The target is a cytoplasmic protein from Actinomycetes, possibly a single domain of it: MTREDVLETCAGLPATTDERPFGPETAVAKVVGRVFAITPLDGEVRVTLKVAPPHGEALVREHDWIVPGYHMNKRHWITVTVGPESDPRLVEDLIVNSYDLVVAGLPRHRRP

The starting binder is a nanobody, numbered sequentially along its chain: ELQLVESGGGLVQAGGSLTVSCAASGFIIRVIYMGWSRQAPGKERELVAGIRSYGETEYADTVKGRFTISRDNAKNTLYLQMNSLKPEDTAMYYCARINTAGPGGPPEFGYWGQGTQVTVSG

Predicted starting complex, target first:
């Protein structure tokens, strides 16, 4: 799984935008104006995703390539390093889970 | 906007074959967990088959070995090939996004179309 695969998965979900609110080196994926994924565009392939706190705690405990989210609320966000140690199926599931959590927090009339 | 359009249903004799299809717009079906559900009169909707973004497939026990889910990513279209059809396969067939509420959660359905009727006589 490459950085491009991560970005394509984010962009393929309904009603998403790809933005650069923190400058050109970081891609921010939003759904209806709400962040669900943050992907650095250089260095290691990483994605910061929303998660339910008990789920995030278990993921961090179980996987060396998952840590509490950098620059985000560490209870609700994780940072996933994508590489030889990571499971691409789990990475894709976590991206979609983050999207779903953000959508669930939208007013019903705003949901895609 | 988001739309799923099922087609290809019809009347078929028991033991026959049929392919149903689902054209999607407003999102890319390759990147999410997609599937087919069905609902017979007086019964609850049930998951028949699913295909994950990475290509792994799942089937209900009642259709294993007879049904094959597939997709054409260039056409953004999902398919269900149904072989060895039985009268109990008679139902309205819907394509849907299969929601995952997180690892270990039960599947839920999101985004569904109007369905396509499959009727198996005999």
């Amino acid at each position: 799984m490459t950085r491009e695969d991560v970005l394509e998965t984010c962009a393929g979900l309904p009603a998403t935008t790809d933005e650069r609110p923190f400058g050109p080196e970081t891609a921010v994926a939003k759904v209806v104006g709400r962040v669900f994924a943050i992907t650095p565009l250089d260095g290691e392939v990483r994605v910061t995703l929303k998660v339910a706190p008990p789920h995030g705690e278990a993921l961090v405990r179980e996987h060396d390539w998952i840590v509490p989210g950098y620059h985000m609320n560490k209870r609700h966000w994780i940072t996933v390093t994508v590489g030889p140690e990571s499971d691409p199926r789990l990475v894709e599931d976590l991206i979609v889970n983050s999207y779903d959590l953000v959508v669930a927090g939208l007013p019903r009339h705003r949901r895609p | 906007e988001l739309q799923l359009v099922e087609s290809g249903g019809g009347l078929v004799q028991a033991g026959g074959s049929l392919t149903v299809s689902c054209a999607a717009s407003g999102f890319i079906i390759r990147v999410i967990y997609m599937g087919w559900s069905r609902q017979a009169p007086g019964k609850e909707r049930e998951l028949v088959a699913g295909i994950r973004s990475y290509g792994e497939t799942e089937y209900a026990d009642t259709v294993k070995g007879r049904f094959t889910i597939s997709r054409d990513n260039a056409k953004n279209t999902l398919y269900l090939q149904m072989n060895s059809l039985k009268p109990e396969d008679t139902a309205m067939y819907y394509c849907a996004r299969i929601n995952t509420a997180g690892p270990g959660g039960p599947p839920e359905f999101g985004y569904w179309g109007q369905g396509t009727q499959v009727t198996v006589s005999g």

Every structure here, and every gain, loss or lack of change, is a computed estimate rather than a measurement.

## Design 1: Pro103

What happens on changing the binder's proline 103 to tyrosine, in CDR3?

Prediction: The modelled interface improves, and this design becomes the current lead. Pro103 rests against target His55, whereas Tyr103 only grazes it, so the contacts do not explain the gain. Removing proline's backbone constraint may let the loop settle more comfortably.

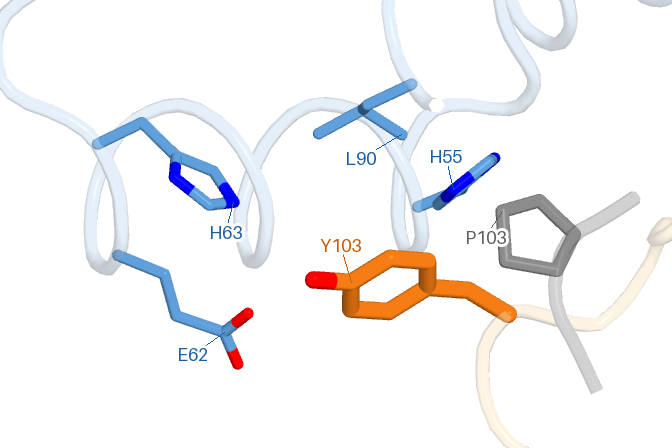
Proline 103 to tyrosine, with the old side chain gray, the new one orange, and target His55, Glu62, His63 and Leu90 blue. In every panel, a dashed line is a polar contact in that particular model; the text goes by what most predictions agree on, which may be fewer bonds.

## Design 2: Arg52

How does the current lead respond to changing arginine 52 to histidine, in CDR2?

Prediction: It is predicted to bind far worse. Arg52 forms salt bridges with target Glu92 and Asp93, lies against target Arg89 and hydrogen-bonds to its backbone. With histidine, the binder cannot be placed reliably. A shorter, mostly neutral side chain probably cannot serve this acidic patch.

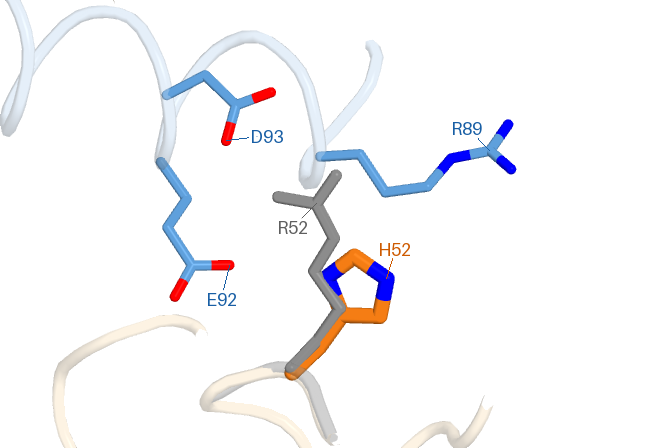
Arginine 52 to histidine, overlaid on the earlier pose with target Arg89, Glu92 and Asp93.

## Design 3: Tyr111

What is the effect of changing tyrosine 111 to alanine, in CDR3?

Prediction: The modelled interaction is essentially unchanged, and the edit is not kept. Tyr111 only brushes target Pro14 and Tyr99, and alanine makes no lasting contact. The ring appears to contribute little at this stage.

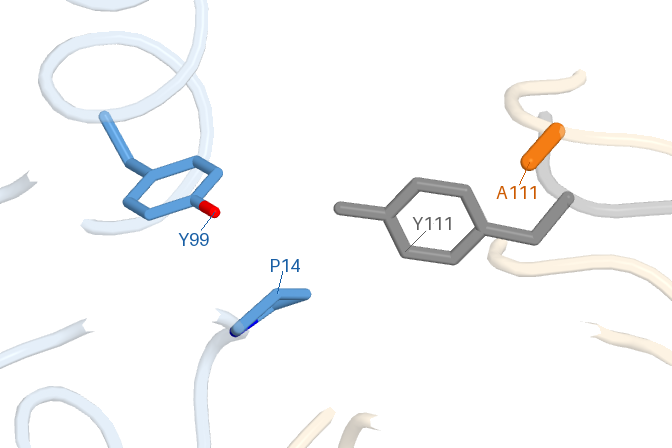
Tyrosine 111 to alanine, with target Pro14 and Tyr99.

## Design 4: Thr57 and Pro106

What follows from changing threonine 57 to isoleucine in CDR2 and proline 106 to alanine in CDR3?

Prediction: The pair is favored by the calculation, and both edits join the current lead. Neither position touches the target steadily, before or after. Elsewhere, binder Ala101 gains contact with target Asp93, and binder Tyr103 with target Pro54. This suggests an indirect effect on loop shape, which cannot be assigned to either edit alone.

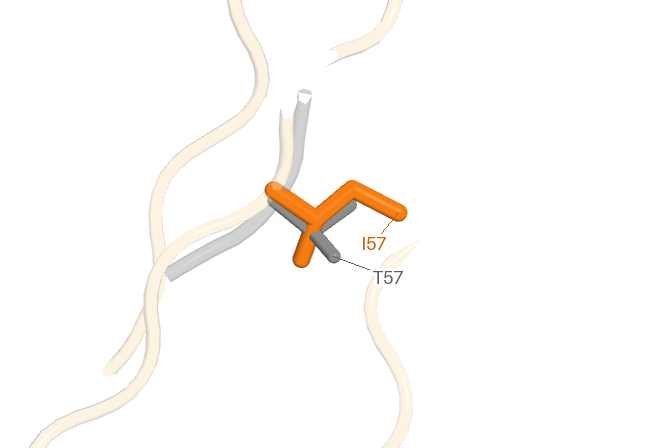
Threonine 57 to isoleucine, with no target residue near enough to draw.

## Design 5: Asn99

How does changing asparagine 99 to tyrosine, in CDR3, affect the interface?

Prediction: The modelled interface deteriorates sharply. Asn99 lightly touches target Asp93, Val96, Asn97 and Asp100, while tyrosine holds none of them. Binder Ala101, Tyr103 and Tyr111 also lose packing contacts, and a new salt bridge from binder Glu58 to target Arg89 does not compensate. The ring may be too bulky to sit beside this helix.

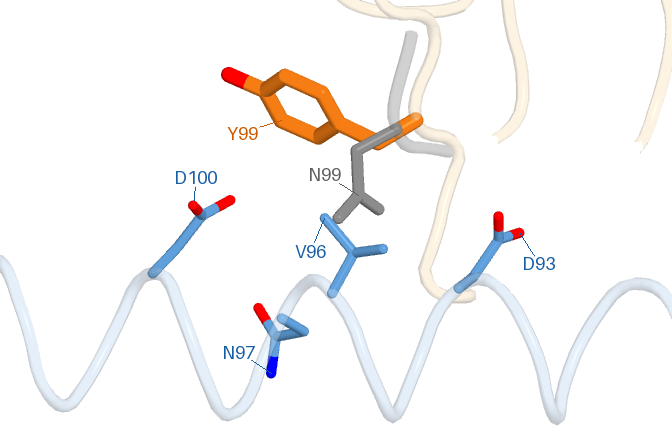
Asparagine 99 to tyrosine, with target Asp93, Val96, Asn97 and Asp100.

## Design 6: Glu58 and Asn99

What about glutamate 58 to alanine in CDR2, together with asparagine 99 to phenylalanine in CDR3?

Prediction: The modelled interaction gets much weaker. Glu58's faint contact with target Arg89 disappears, as do Asn99's light contacts. Binder Ala101 loses its backbone hydrogen bond to target His55, and binder Tyr111 its packing against target Pro14. Another ring at position 99 is a plausible cause, although the edits are not separated.

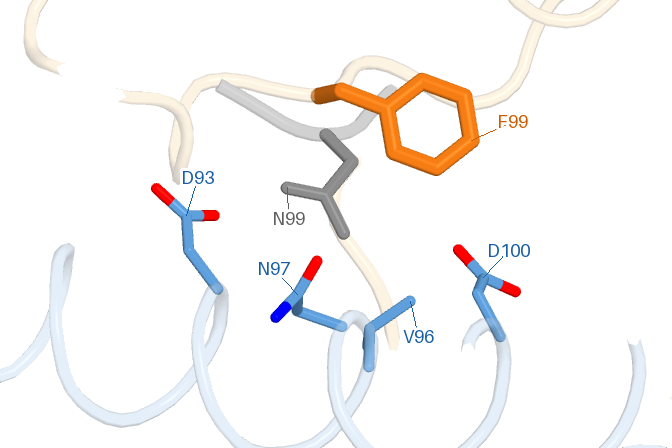
Asparagine 99 to phenylalanine, with target Asp93, Val96, Asn97 and Asp100.

## Design 7: Ile98

What does changing isoleucine 98 to arginine, in CDR3, do?

Prediction: The edit is strongly disfavored by the calculation. Ile98 only skims target Asp93, yet arginine leaves the binder without a dependable placement. So slight a contact does not explain the loss; isoleucine may instead support the loop's own structure.

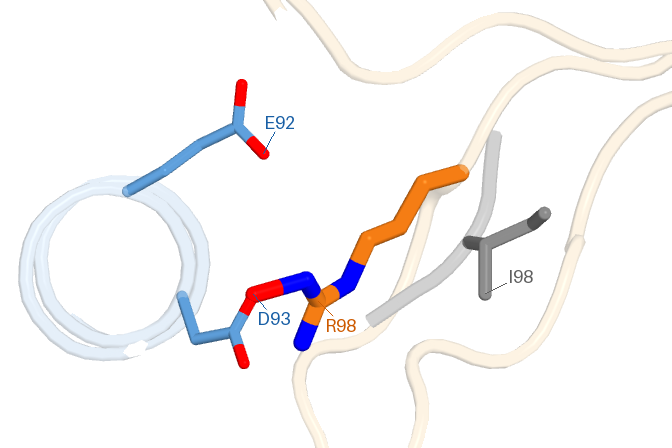
Isoleucine 98 to arginine, with target Glu92 and Asp93.

## Design 8: Val31

How does the binder fare on changing valine 31 to glutamate, in CDR1?

Prediction: It is predicted to bind much worse. Val31 nestles against target Glu8, Thr9 and Gly12, with a backbone hydrogen bond to Thr9. The glutamate version yields no trustworthy complex, perhaps because it puts a negative charge into a snug site beside target Glu8.

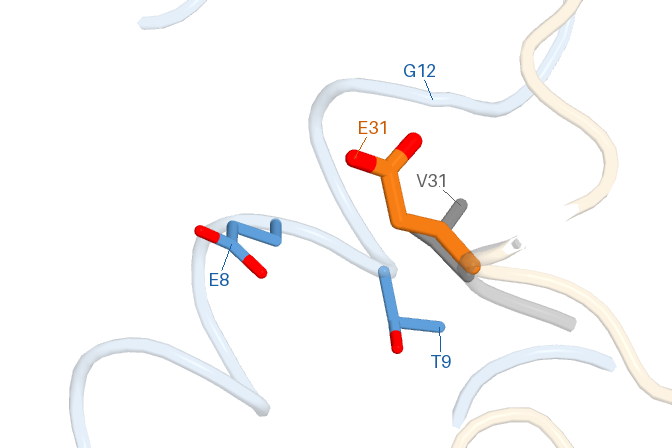
Valine 31 to glutamate, overlaid on the earlier pose with target Glu8, Thr9 and Gly12.

## Design 9: Tyr103

What comes of changing tyrosine 103 to glutamate, in CDR3?

Prediction: The calculation shows no real preference, so tyrosine stays. In the current lead, Tyr103 lies against target Pro54, His55 and Ala58. Glutamate gives up these contacts, while binder Asn99 gains packing against target Asp93. The ring therefore seems dispensable, consistent with the earlier gain coming from the removal of proline.

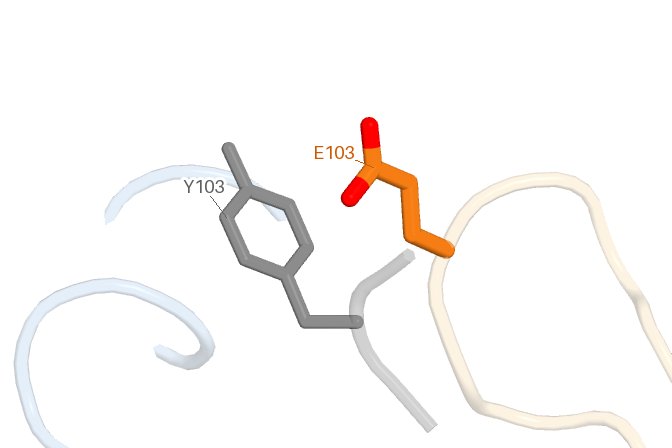
Tyrosine 103 to glutamate, with the old binder overlaid on the new pose.

## Design 10: Tyr33

What happens on changing tyrosine 33 to arginine, in CDR1?

Prediction: Predicted binding stays about level, and the current lead is retained. Tyr33 grazes target Glu92 and Asp93; arginine grazes only Glu92 and forms no salt bridge despite its complementary charge. Binder Ala101 loses its contacts with target His55 and Asp93, at little apparent net cost.

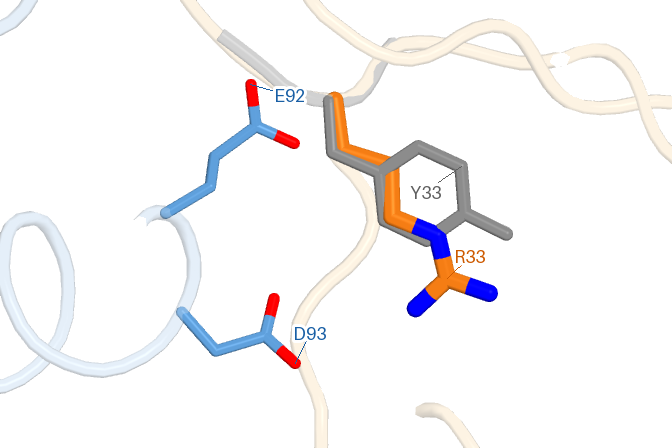
Tyrosine 33 to arginine, with target Glu92 and Asp93.

## Design 11: Arg52

What is the outcome of changing arginine 52 to serine, in CDR2?

Prediction: The calculation heavily disfavors it. No reliable arrangement of the complex emerges. Serine can form hydrogen bonds, but is presumably too short to reach target Arg89 as arginine does, and it has no charge to offer target Glu92 and Asp93.

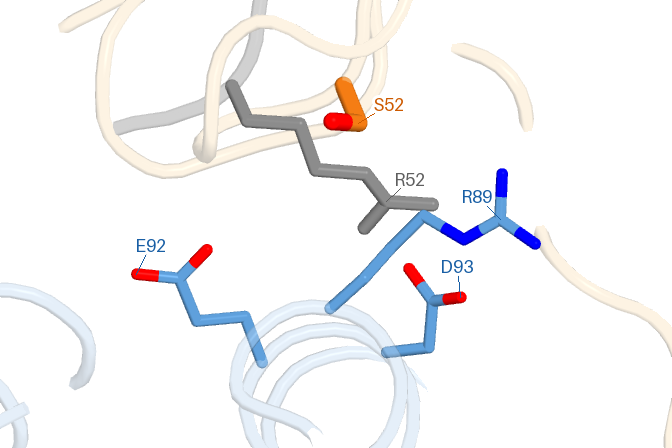
Arginine 52 to serine, with target Arg89, Glu92 and Asp93.

## Design 12: Ile28

How does changing isoleucine 28 to histidine, in CDR1, play out?

Prediction: The modelled interface deteriorates greatly. Both residues sit against target Gly12 and hydrogen-bond to it, backbone to backbone. The only contact lost is between binder Tyr111 and target Pro14, which hardly explains so large a drop.

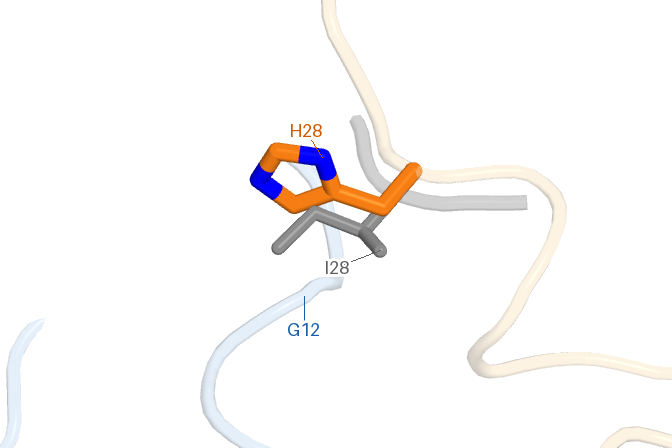
Isoleucine 28 to histidine, with target Gly12.

## Design 13: Arg52 and Tyr111

What results from changing arginine 52 to lysine in CDR2 and tyrosine 111 to phenylalanine in CDR3?

Prediction: The design is predicted to bind far worse. The binder shifts, and neither new residue keeps hold of the target. Binder Val31 loses contacts with target Glu8 and Thr9, and binder Ser53 loses its backbone hydrogen bond to target Glu92, although binder Tyr54 now engages that glutamate. Lysine's charge may be insufficient without arginine's broad hydrogen-bonding group, but the second edit could also contribute.

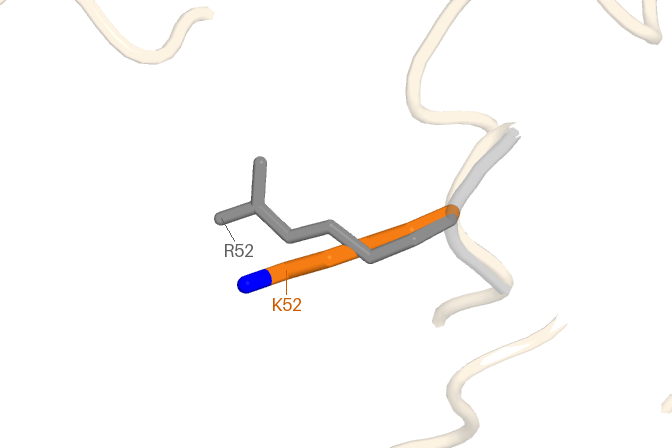
Arginine 52 to lysine, with the old binder overlaid on the new pose.

## Design 14: Tyr54 and Thr100

What about tyrosine 54 to glycine in CDR2, combined with threonine 100 to serine in CDR3?

Prediction: The modelled interaction becomes far weaker. Glycine loses Tyr54's packing against target Pro88 and Arg89 and its hydrogen bond to the Arg89 backbone. Serine still touches target Asp93 but lacks Thr100's hydrogen bonds to it. Binder Ala101 also loses contacts, while target Arg89 gains a salt bridge with binder Glu58 but sits near the like charge of binder Arg52. Either edit could be responsible.

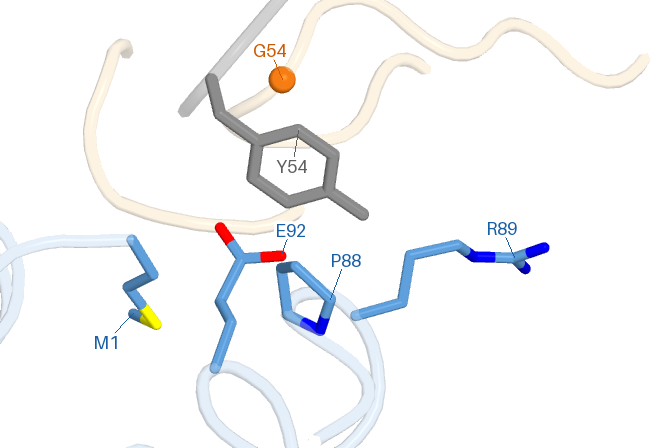
Tyrosine 54 to glycine, with target Met1, Pro88, Arg89 and Glu92.

## Design 15: Arg52 and Tyr103

How do arginine 52 to alanine in CDR2 and tyrosine 103 to tryptophan in CDR3 fare together?

Prediction: They are strongly disfavored by the calculation. The binder finds no convincing position, so whether tryptophan could replace tyrosine against target Pro54, His55 and Ala58 remains open. Given the other edits at position 52, losing arginine's salt bridges is the likelier cause.

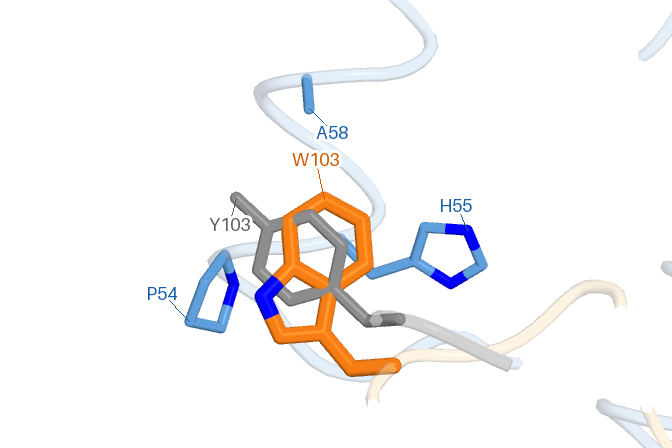
Tyrosine 103 to tryptophan, with target Pro54, His55 and Ala58.

## Design 16: Asn99

What does changing asparagine 99 to threonine, in CDR3, do?

Prediction: The modelled interaction gets weaker, though less severely than with the aromatic replacements. Of Asn99's light contacts, threonine keeps only target Asp93, and binder Tyr111 loses its packing against target Pro14. Asparagine's shape and amide group may matter as well as its modest size.

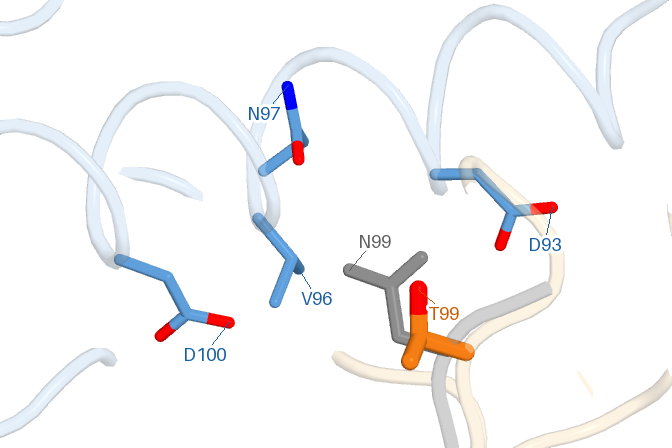
Asparagine 99 to threonine, with target Asp93, Val96, Asn97 and Asp100.

## Design 17: Gly110

What is the effect of changing glycine 110 to alanine, in CDR3?

Prediction: The design is predicted to bind better and becomes the current lead. Neither residue has a lasting contact with the target, but binder Asn99 now settles against target Asp93. Alanine restricts the backbone more than glycine and may steady the loop.

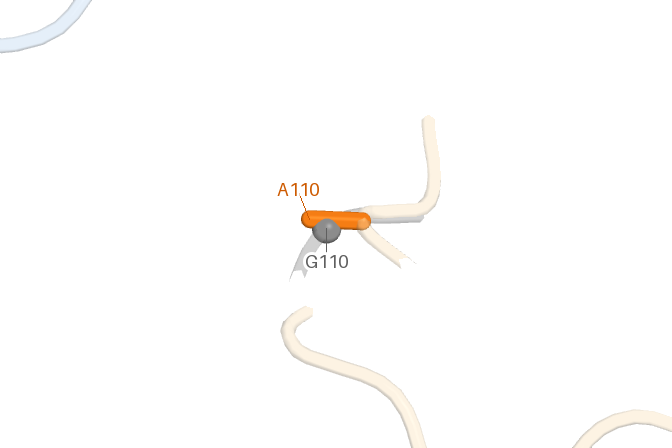
Glycine 110 to alanine, with no target residue near enough to draw.

## Design 18: Arg30 and Tyr33

What follows from changing arginine 30 to threonine and tyrosine 33 to valine, both in CDR1?

Prediction: The calculation disfavors the pair by a wide margin. The binder can no longer be positioned with confidence. Threonine cannot reproduce Arg30's salt bridge with target Glu8, and valine removes a ring that brushes target Glu92 and Asp93. Position 33 tolerates arginine, which casts suspicion on the lost salt bridge without clearing valine.

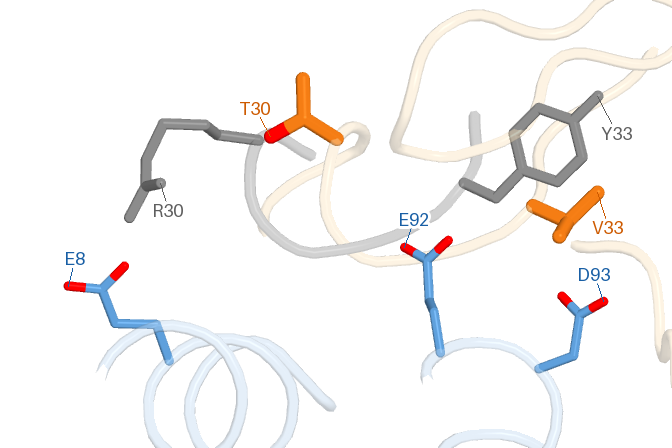
Arginine 30 to threonine and tyrosine 33 to valine, with target Glu8, Glu92 and Asp93.

## Design 19: Arg97

How does the current lead respond to changing arginine 97 to tyrosine, in CDR3?

Prediction: It is predicted to bind much worse. Arg97 lies along target Val96 and forms a salt bridge with target Asp100. Tyrosine gives no dependable bound arrangement, probably because a neutral ring cannot supply that combination of flexible reach and charge.

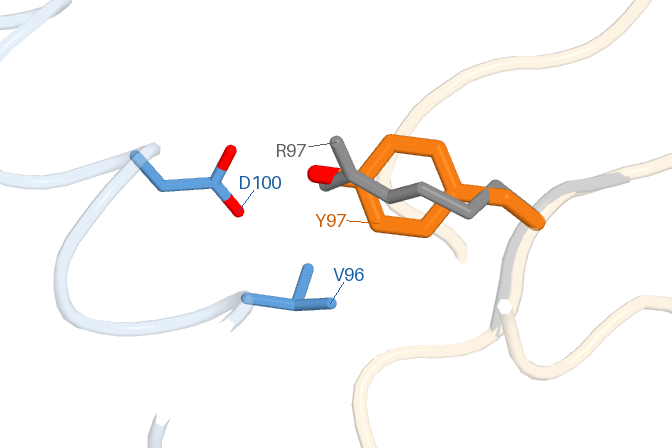
Arginine 97 to tyrosine, overlaid on the earlier pose with target Val96 and Asp100.

## What the target wants

The best overall is Design 17, which carries threonine 57 to isoleucine, proline 103 to tyrosine, proline 106 to alanine and glycine 110 to alanine. It is predicted to bind far better than the start, with moderate confidence in its modelled interface.

Its sequence is: ELQLVESGGGLVQAGGSLTVSCAASGFIIRVIYMGWSRQAPGKERELVAGIRSYGEIEYADTVKGRFTISRDNAKNTLYLQMNSLKPEDTAMYYCARINTAGYGGAPEFAYWGQGTQVTVSG

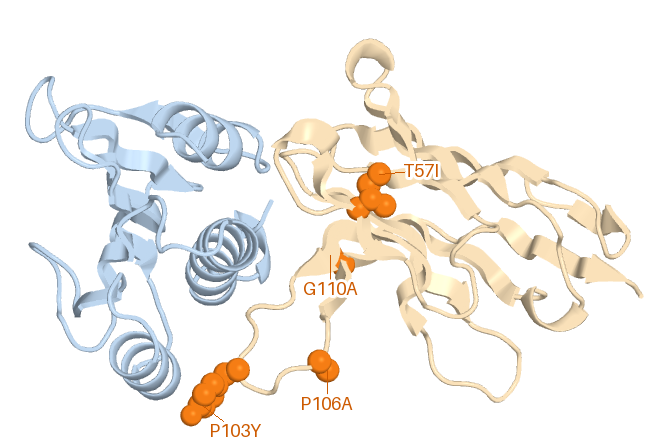
The whole final complex, with the target pale blue, the binder pale orange and the side chains that differ from the start as orange spheres.

The predictions favor a binder that meets the target's acidic helix with arginines: Arg52 for target Glu92 and Asp93, and Arg97 for target Asp100. Compact polar residues add hydrogen bonds, from binder Ser53 to target Glu92 and from binder Asn99 and Thr100 to target Asp93. The ring of binder Tyr54 covers target Met1, Pro88 and Arg89.

In CDR1, they favor aliphatic Ile28 and Val31 around target Gly12, with Arg30 pairing with target Glu8. The outcomes supporting binder Arg30, Tyr54 and Thr100 come only from paired edits, and Ser53 is untested.

The calculations argue against replacing the binder's Arg52 or Arg97, or introducing histidine at 28, glutamate at 31, arginine at 98, or a ring or threonine at 99. Positions 33, 103 and 111 tolerate some change. The favored designs keep the central contacts and alter residues at or beyond the edge of the interface, probably helping the loops present those contacts to the target.